# A minibinder against a Ruminococcus AIG2-like protein

We started from a 63-residue minibinder that laid its three-stranded sheet across the target's helices and paired its third strand with a target strand. That target was a gamma-glutamylcyclotransferase AIG2-like domain-containing protein from Ruminococcus, or possibly one domain of it. Every structure and outcome here was computed, and none was measured at the bench.

Target: MSKKILYAAYGSNINLEQMAYRCPNSTVAGTAMLKGYELQFRHHATVEQNADAEVPVLLWELDSQDERFLDKYEGWPKYYRKESITLELNGESVEAMVYIMNGDRPLESPTAQYYDIIEQGYRENGLNTSYLETALAEAIQSENLEMNEEMQIGFDMIY

Starting design: MLKAYKVIREKGGVYQVFLIIEDSEEEKWYLLKLIFPLSIDLNFVERFADENLRKFVERVKRR

Backbone model:
């Protein structure tokens, strides 16, 4: 007998090809917004509480074996913890599990390959990439990388 | 191959524009941040951002 849960993905597990491999019994339940959280890159994706923010998610229905596989992939409980969150799906309040990174690792840009996997997941599921791009910008800015430049634009530069 | 992204947001009393280049071959990110007073027309901000992104991409290609 299979017990099923809802899982809210905000990172690479939005990518349908990745999840088909990782969780072969999983099915998409829909998209939702995780309100009160901010998407961040700390080399890998996580979310942090922020009352003024929100993060798009893809909801997956998982059986217990899929959850055990994801636990191993996420390095639970050491690298990511599980939390129960309430979301609105198709006008109905639902409870879902979410993985959240442990610790206070600094903001750090992802690899290009990891980012591209997430971006593809956003696009194939109709999610607004502005959330993803904003998280990327914050991470790159925080690292003070080569070719990080800033310009102040004034009225005299326009006319 | 280079991929380019443009982010425009209003934060801290200004428009913040992030022009980002992904260089997957070198595994590098490049960032150019532009800051505009909110009094500047958003359509101008958009066009200025597009022009500067094209120039930024060309700079990265020539390195």
């Amino acid at each position: 007998m299979s017990k099923k849960i809802l899982y809210a993905a905000y990172g690479s597990n939005i990518n349908l090809e990745q999840m088909a491999y990782r969780c072969p019994n999983s099915t998409v339940a829909g998209t939702a917004m995780l309100k009160g959280y901010e998407l961040q890159f700390r080399h890998h994706a996580t979310v942090e509480q922020n009352a003024d923010a929100e993060v798009p998610v893809l909801l997956w229905e998982l059986d217990s074996q899929d959850e055990r596989f994801l636990d191993k992939y996420e390095g639970w409980p050491k690298y990511y913890r599980k939390e129960s969150i309430t979301l609105e799906l198709n006008g109905e309040s639902v409870e879902a599990m979410v993985y959240i990174m442990n610790g206070d690792r600094p903001l750090e840009s992802p690899t290009a390959q990891y980012y591209d996997i997430i971006e593809q997941g956003y696009r194939e599921n109709g999610l607004n990439t502005s959330y993803l791009e904003t998280a990327l910008a914050e991470a790159i800015q925080s690292e003070n990388l080569e070719m990080n430049e800033e310009m102040q634009i004034g009225f005299d530069m326009i006319y | 191959m280079l991929k380019a992204y443009k982010v425009i947001r209003e934060k801290g009393g200004v428009y913040q524009v992030f022009l980002i280049i992904e260089d997957s071959e070198e595994e590098k990110w490049y960032l150019l941040k532009l800051i505009f007073p909110l009094s500047i027309d958003l359509n101008f901000v958009e066009r200025f951002a597009d022009e500067n992104l094209r120039k930024f991409v060309e700079r990265v290609k020539r390195r």

The binder's first strand faced acidic target residues, Trp29 rested in a largely hydrophobic patch, and Leu31, Lys33 and Ile35 made the backbone hydrogen bonds between the paired strands. Throughout, residues numbered above 100 belong to the target and the rest to the binder. Each variant was made from the working design, meaning the best one so far.

## The paired strand and the face of the sheet

We began with valine in place of Phe36, and predicted affinity fell sharply. At the end of the third strand, the phenylalanine had rested against the target's Ile153. The variant could not be placed reliably on the target, so its contacts offered no explanation.

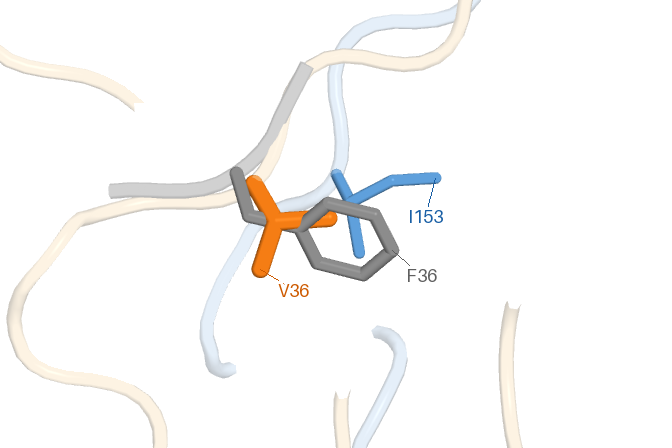
Valine in place of Phe36, laid onto the earlier pose beside Ile153, with the old side chain gray, the new one orange and the target's residues blue. Only one of the repeated predictions is pictured each time, with dashes for its possible hydrogen bonds; the discussion ignores those that don't recur across predictions.

Glutamate in place of Arg9 brought a large predicted loss. This first-strand arginine had formed a salt bridge with the target's Glu138, and the substitution set two negative charges side by side. Repulsion was a likely cause, even though the binder's Lys11 picked up a bridge to Glu138.

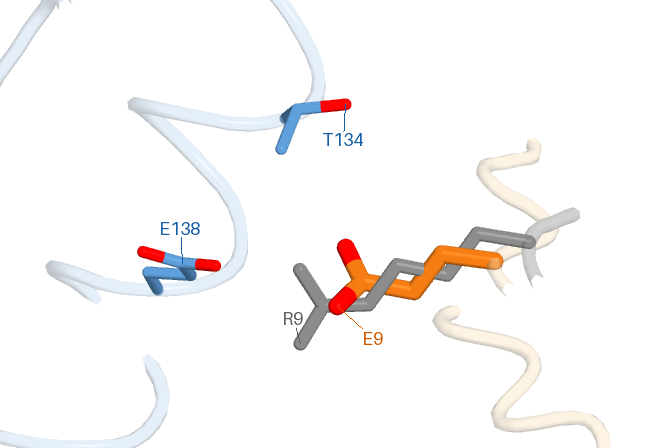
Glutamate in place of Arg9, with the target's Thr134 and Glu138.

Phenylalanine in place of Trp29 was predicted to be strongly deleterious. From the third strand, the indole had touched the target's Ala112, Tyr115, Leu136 and Ile140 and hydrogen-bonded to the backbone of Pro110. Phenylalanine is smaller and lacks that donor, which may be why no dependable pose emerged.

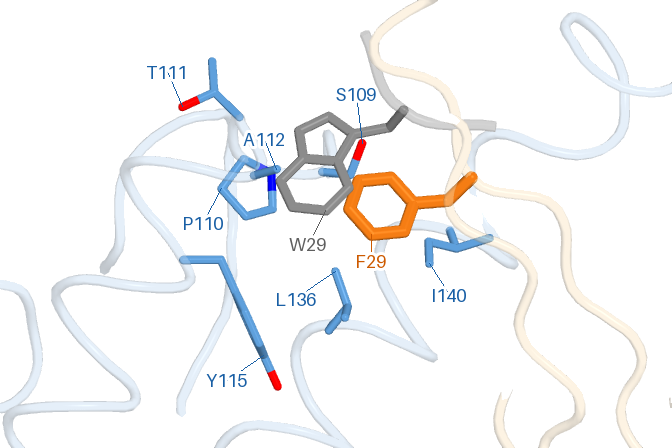
Phenylalanine in place of Trp29, among the target's Pro110, Ala112, Tyr115, Leu136 and Ile140.

With glutamate in place of Ile35, predicted affinity stayed about level. The isoleucine had lain against the target's Glu150 and Gln152, its backbone bonded to Met151 and Ile153. The glutamate held no lasting contact, the binder shifted, and Leu31 lost its backbone bond to Glu149. Those losses left the neutral result unexplained, and the working design kept isoleucine.

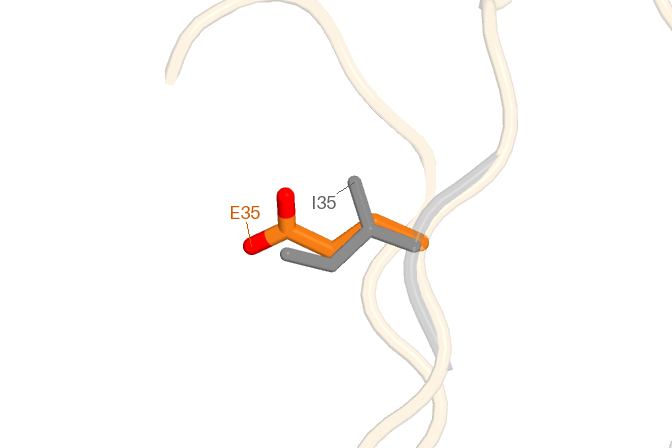
Glutamate in place of Ile35, with the old binder laid onto the new pose and no target residue near enough to draw.

Leucine in place of Trp29 sent predicted affinity steeply down. As with phenylalanine, the pose became uncertain. Together, the two variants suggested that hydrophobicity alone was insufficient, and that this patch favored the indole's breadth, its hydrogen bond, or both.

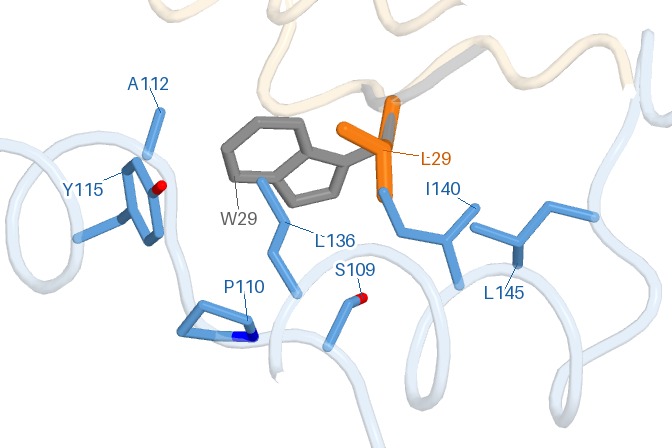
Leucine in place of Trp29, laid onto the earlier pose near the target's Pro110, Tyr115, Leu136 and Ile140.

For valine in place of Leu34, the predicted loss was large. Leucine had leaned on Met151 in the target's strand, which the shorter valine only grazed. Neighboring Ile35 also lost its packing against Glu150 and Gln152, so the leucine's reach probably helped seat this stretch.

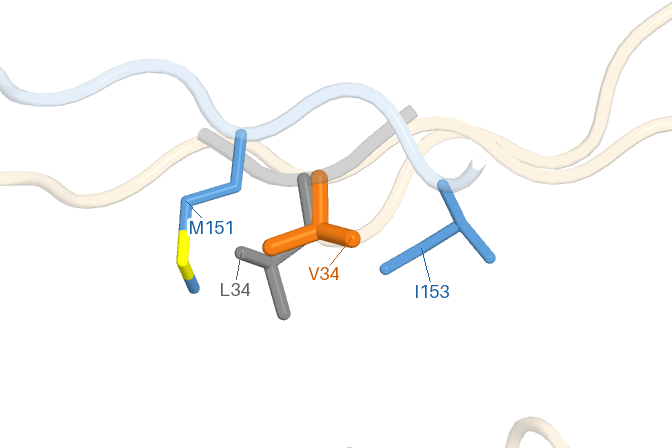
Valine in place of Leu34, with the target's Met151 and Ile153.

## Polar positions across the sheet

Glutamate in place of Gln16 was predicted to be beneficial, and it entered the working design. Neither residue made steady contact with the target from this second-strand position, but the binder's Lys11 gained a salt bridge to Glu138. The benefit may have been indirect, perhaps through the positioning of that lysine.

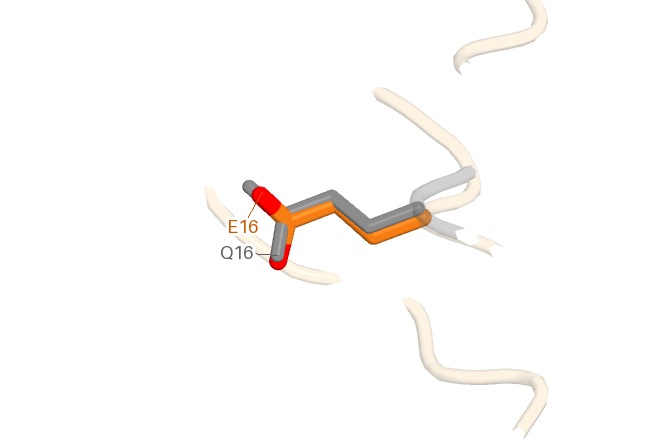
Glutamate in place of Gln16, with no target residue near enough to draw.

Predicted affinity fell with asparagine in place of Lys33. The backbone bonds to the target's Glu149 and Met151 survived, as did the packing against Glu150. However, the shorter side chain gave up lysine's hydrogen bond and packing with Gln141, and the Lys11 bridge disappeared. Side-chain reach apparently mattered even where the strands stayed paired.

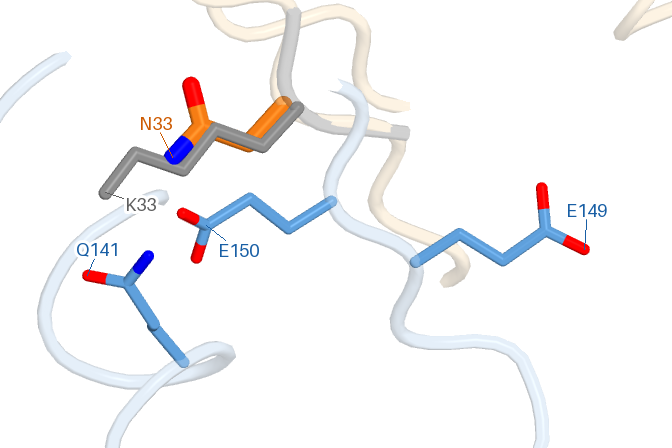
Asparagine in place of Lys33, with the target's Gln141, Glu149 and Glu150.

Threonine in place of Lys3 produced a heavy predicted loss. From the first strand, lysine had formed salt bridges with the target's Asp116 and Glu119. Threonine, short and uncharged, engaged neither, which plausibly accounted for the drop. The Lys11 bridge was lost here too.

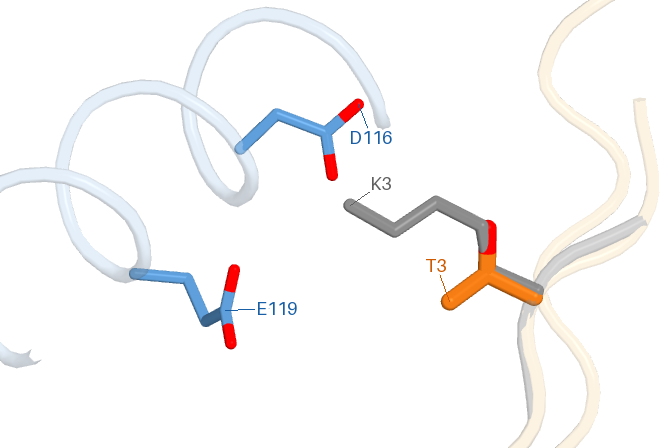
Threonine in place of Lys3, with the target's Asp116 and Glu119.

## The loop after the paired strand

Isoleucine in place of Pro37 was predicted to be highly deleterious. This loop proline had only brushed the target's Ile153, and the variant had no trustworthy pose. Because proline restricts the backbone, its contribution may have been to shape the loop.

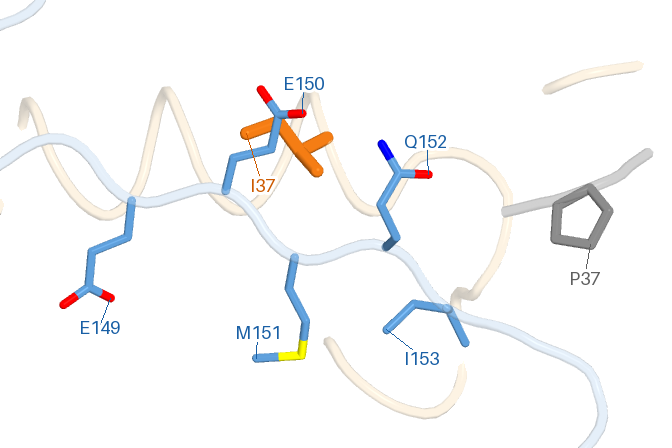
Isoleucine in place of Pro37, laid onto the earlier pose beside the target's Glu149 through Ile153.

With tyrosine in place of Pro37, predicted affinity fell a long way. The ring did reach the target's Ile158, but contacts were lost elsewhere, including the Lys11 bridge and the packing of Tyr5 against Glu119. This again fitted a structural role for proline that new packing could not replace.

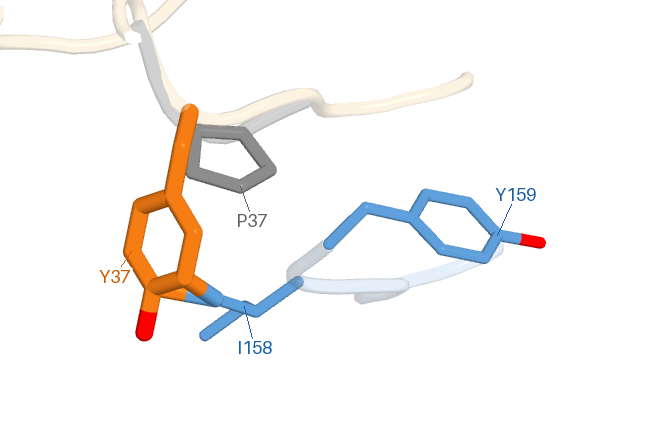
Tyrosine in place of Pro37, with the old binder laid onto the new pose near the target's Ile158 and Tyr159.

## The helix-facing surface and the sheet's edge

Valine in place of Ile20 lowered predicted affinity. On the second strand, isoleucine had touched both Leu136 and Ala137 of a target helix. Valine, one carbon smaller, kept only Ala137, presumably leaving this hydrophobic spot less well filled.

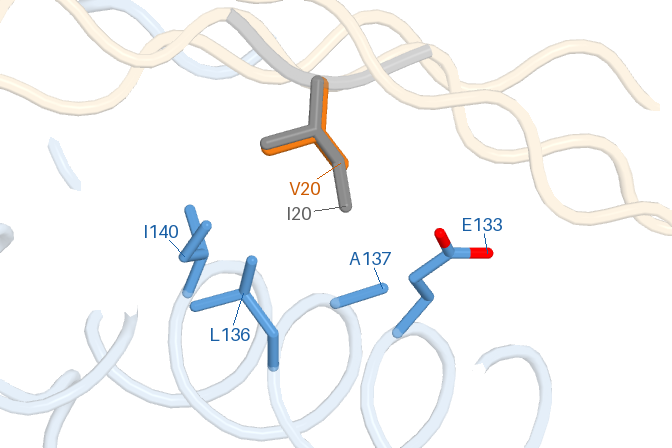
Valine in place of Ile20, with the target's Glu133, Leu136, Ala137 and Ile140.

Histidine in place of Lys3 came with a large predicted loss. The bridges to the target's Asp116 and Glu119 vanished, and no stable contact replaced them. Histidine is shorter than lysine and mostly uncharged at neutral pH, so, like threonine, it pointed to a need for length and positive charge.

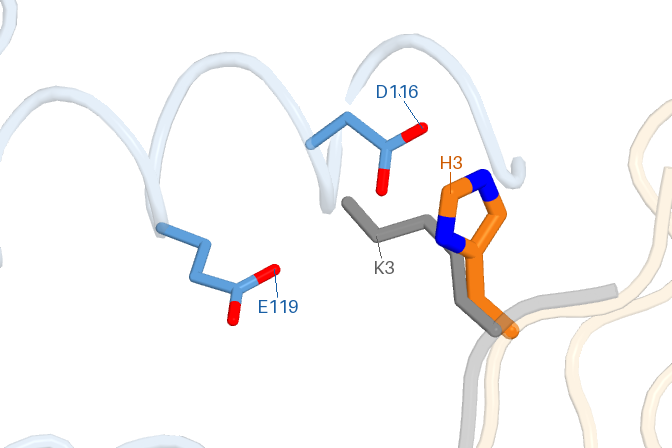
Histidine in place of Lys3, with the target's Asp116 and Glu119.

Valine in place of Phe36, tried now on the design carrying Glu16, gave a predicted gain and was kept. Valine preserved the contact with the target's Ile153, while Phe44 and Phe48 on the binder's helix gained contacts with Tyr159 and Ile158, respectively. Perhaps the smaller residue let that helix settle closer. Yet the same substitution had been a large predicted loss when position 16 was glutamine, and the contacts did not explain the reversal.

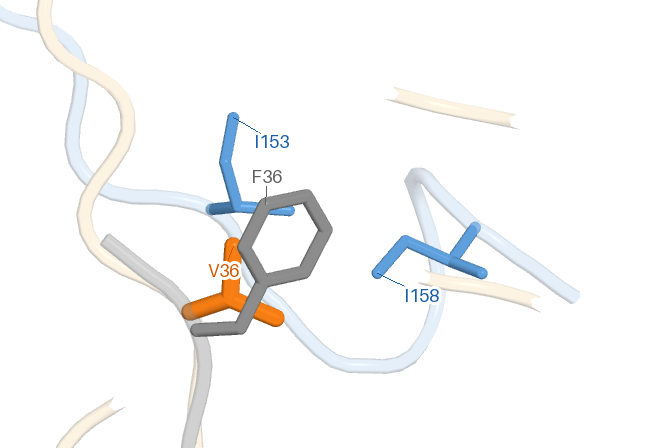
Valine in place of Phe36, with the target's Ile153 and Ile158.

Predicted affinity rose with arginine in place of Tyr5, and this variant became the working design. The first-strand tyrosine had lain against the target's Tyr115, Glu119 and Glu133 and hydrogen-bonded to Glu119. Arginine retained the packing with Tyr115 and Glu133 and formed salt bridges to Asp116 and Glu119. A long chain with a positive tip seemed well suited to this acidic patch.

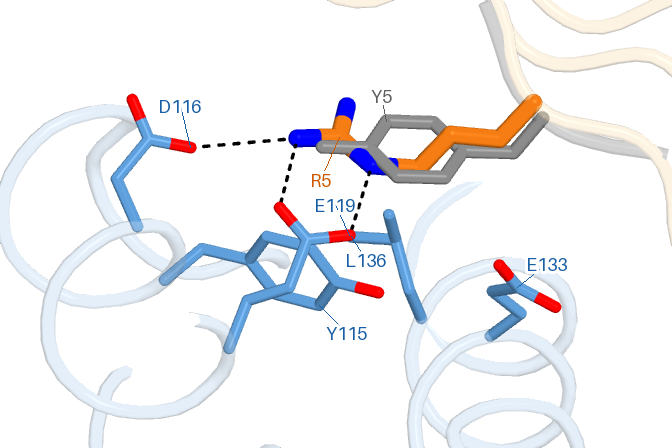
Arginine in place of Tyr5, with the target's Tyr115, Asp116, Glu119 and Glu133.

Arginine in place of Glu22 was predicted to be severely deleterious. The second-strand glutamate had touched the target's Ala112 while sitting near the like-charged Asp116. Arginine kept the Ala112 contact and bridged to Asp116, but Lys3 lost its own bridge to that aspartate. The new charge may simply have displaced a more valuable partner.

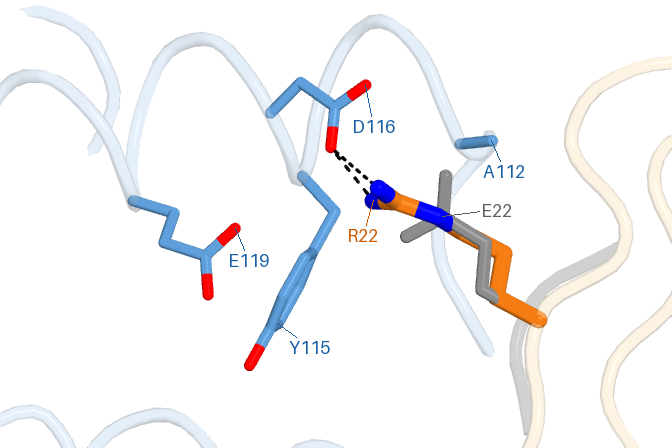
Arginine in place of Glu22, with the target's Ala112, Tyr115, Asp116 and Glu119.

## The whole interface

The best design carried arginine in place of Tyr5, glutamate in place of Gln16 and valine in place of Phe36. Its interface was modelled with confidence, and its predicted affinity stood far above that of the start.

Final design: MLKARKVIREKGGVYEVFLIIEDSEEEKWYLLKLIVPLSIDLNFVERFADENLRKFVERVKRR

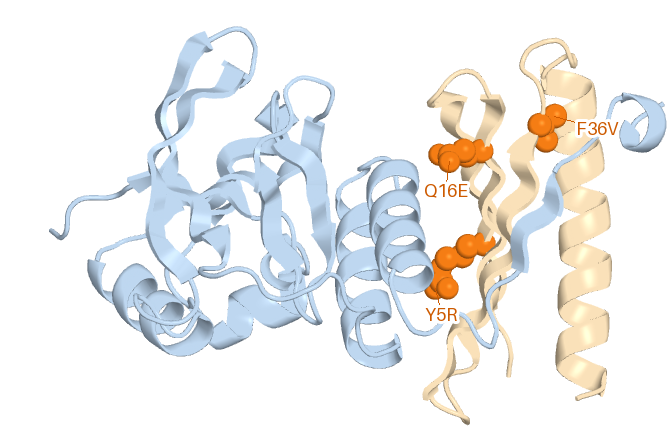
The final complex, with the target pale blue, the binder pale orange and the substituted Arg5, Glu16 and Val36 as orange spheres.

So what did this target want? The predictions favored a binder strand paired with the target's Glu149 through Ile153, with lysine at binder position 33 reaching Gln141 and leucine at 34 reaching Met151. Against the helices, they favored tryptophan at 29 and isoleucine at 20. They also favored long, positive side chains at 3 and 5 for the Asp116 and Glu119 patch, and at 9, probably helped by 11, for Glu138. Glutamate was preferred at 16, and valine at 36 only in its company.

The predictions argued against smaller side chains at 20, 29, 33 or 34, against removing the positive charge at 3 or reversing it at 9, and against replacing Pro37. Even beside this acidic surface, they disfavored arginine at 22, where it appeared to compete with Lys3 for the same target aspartate.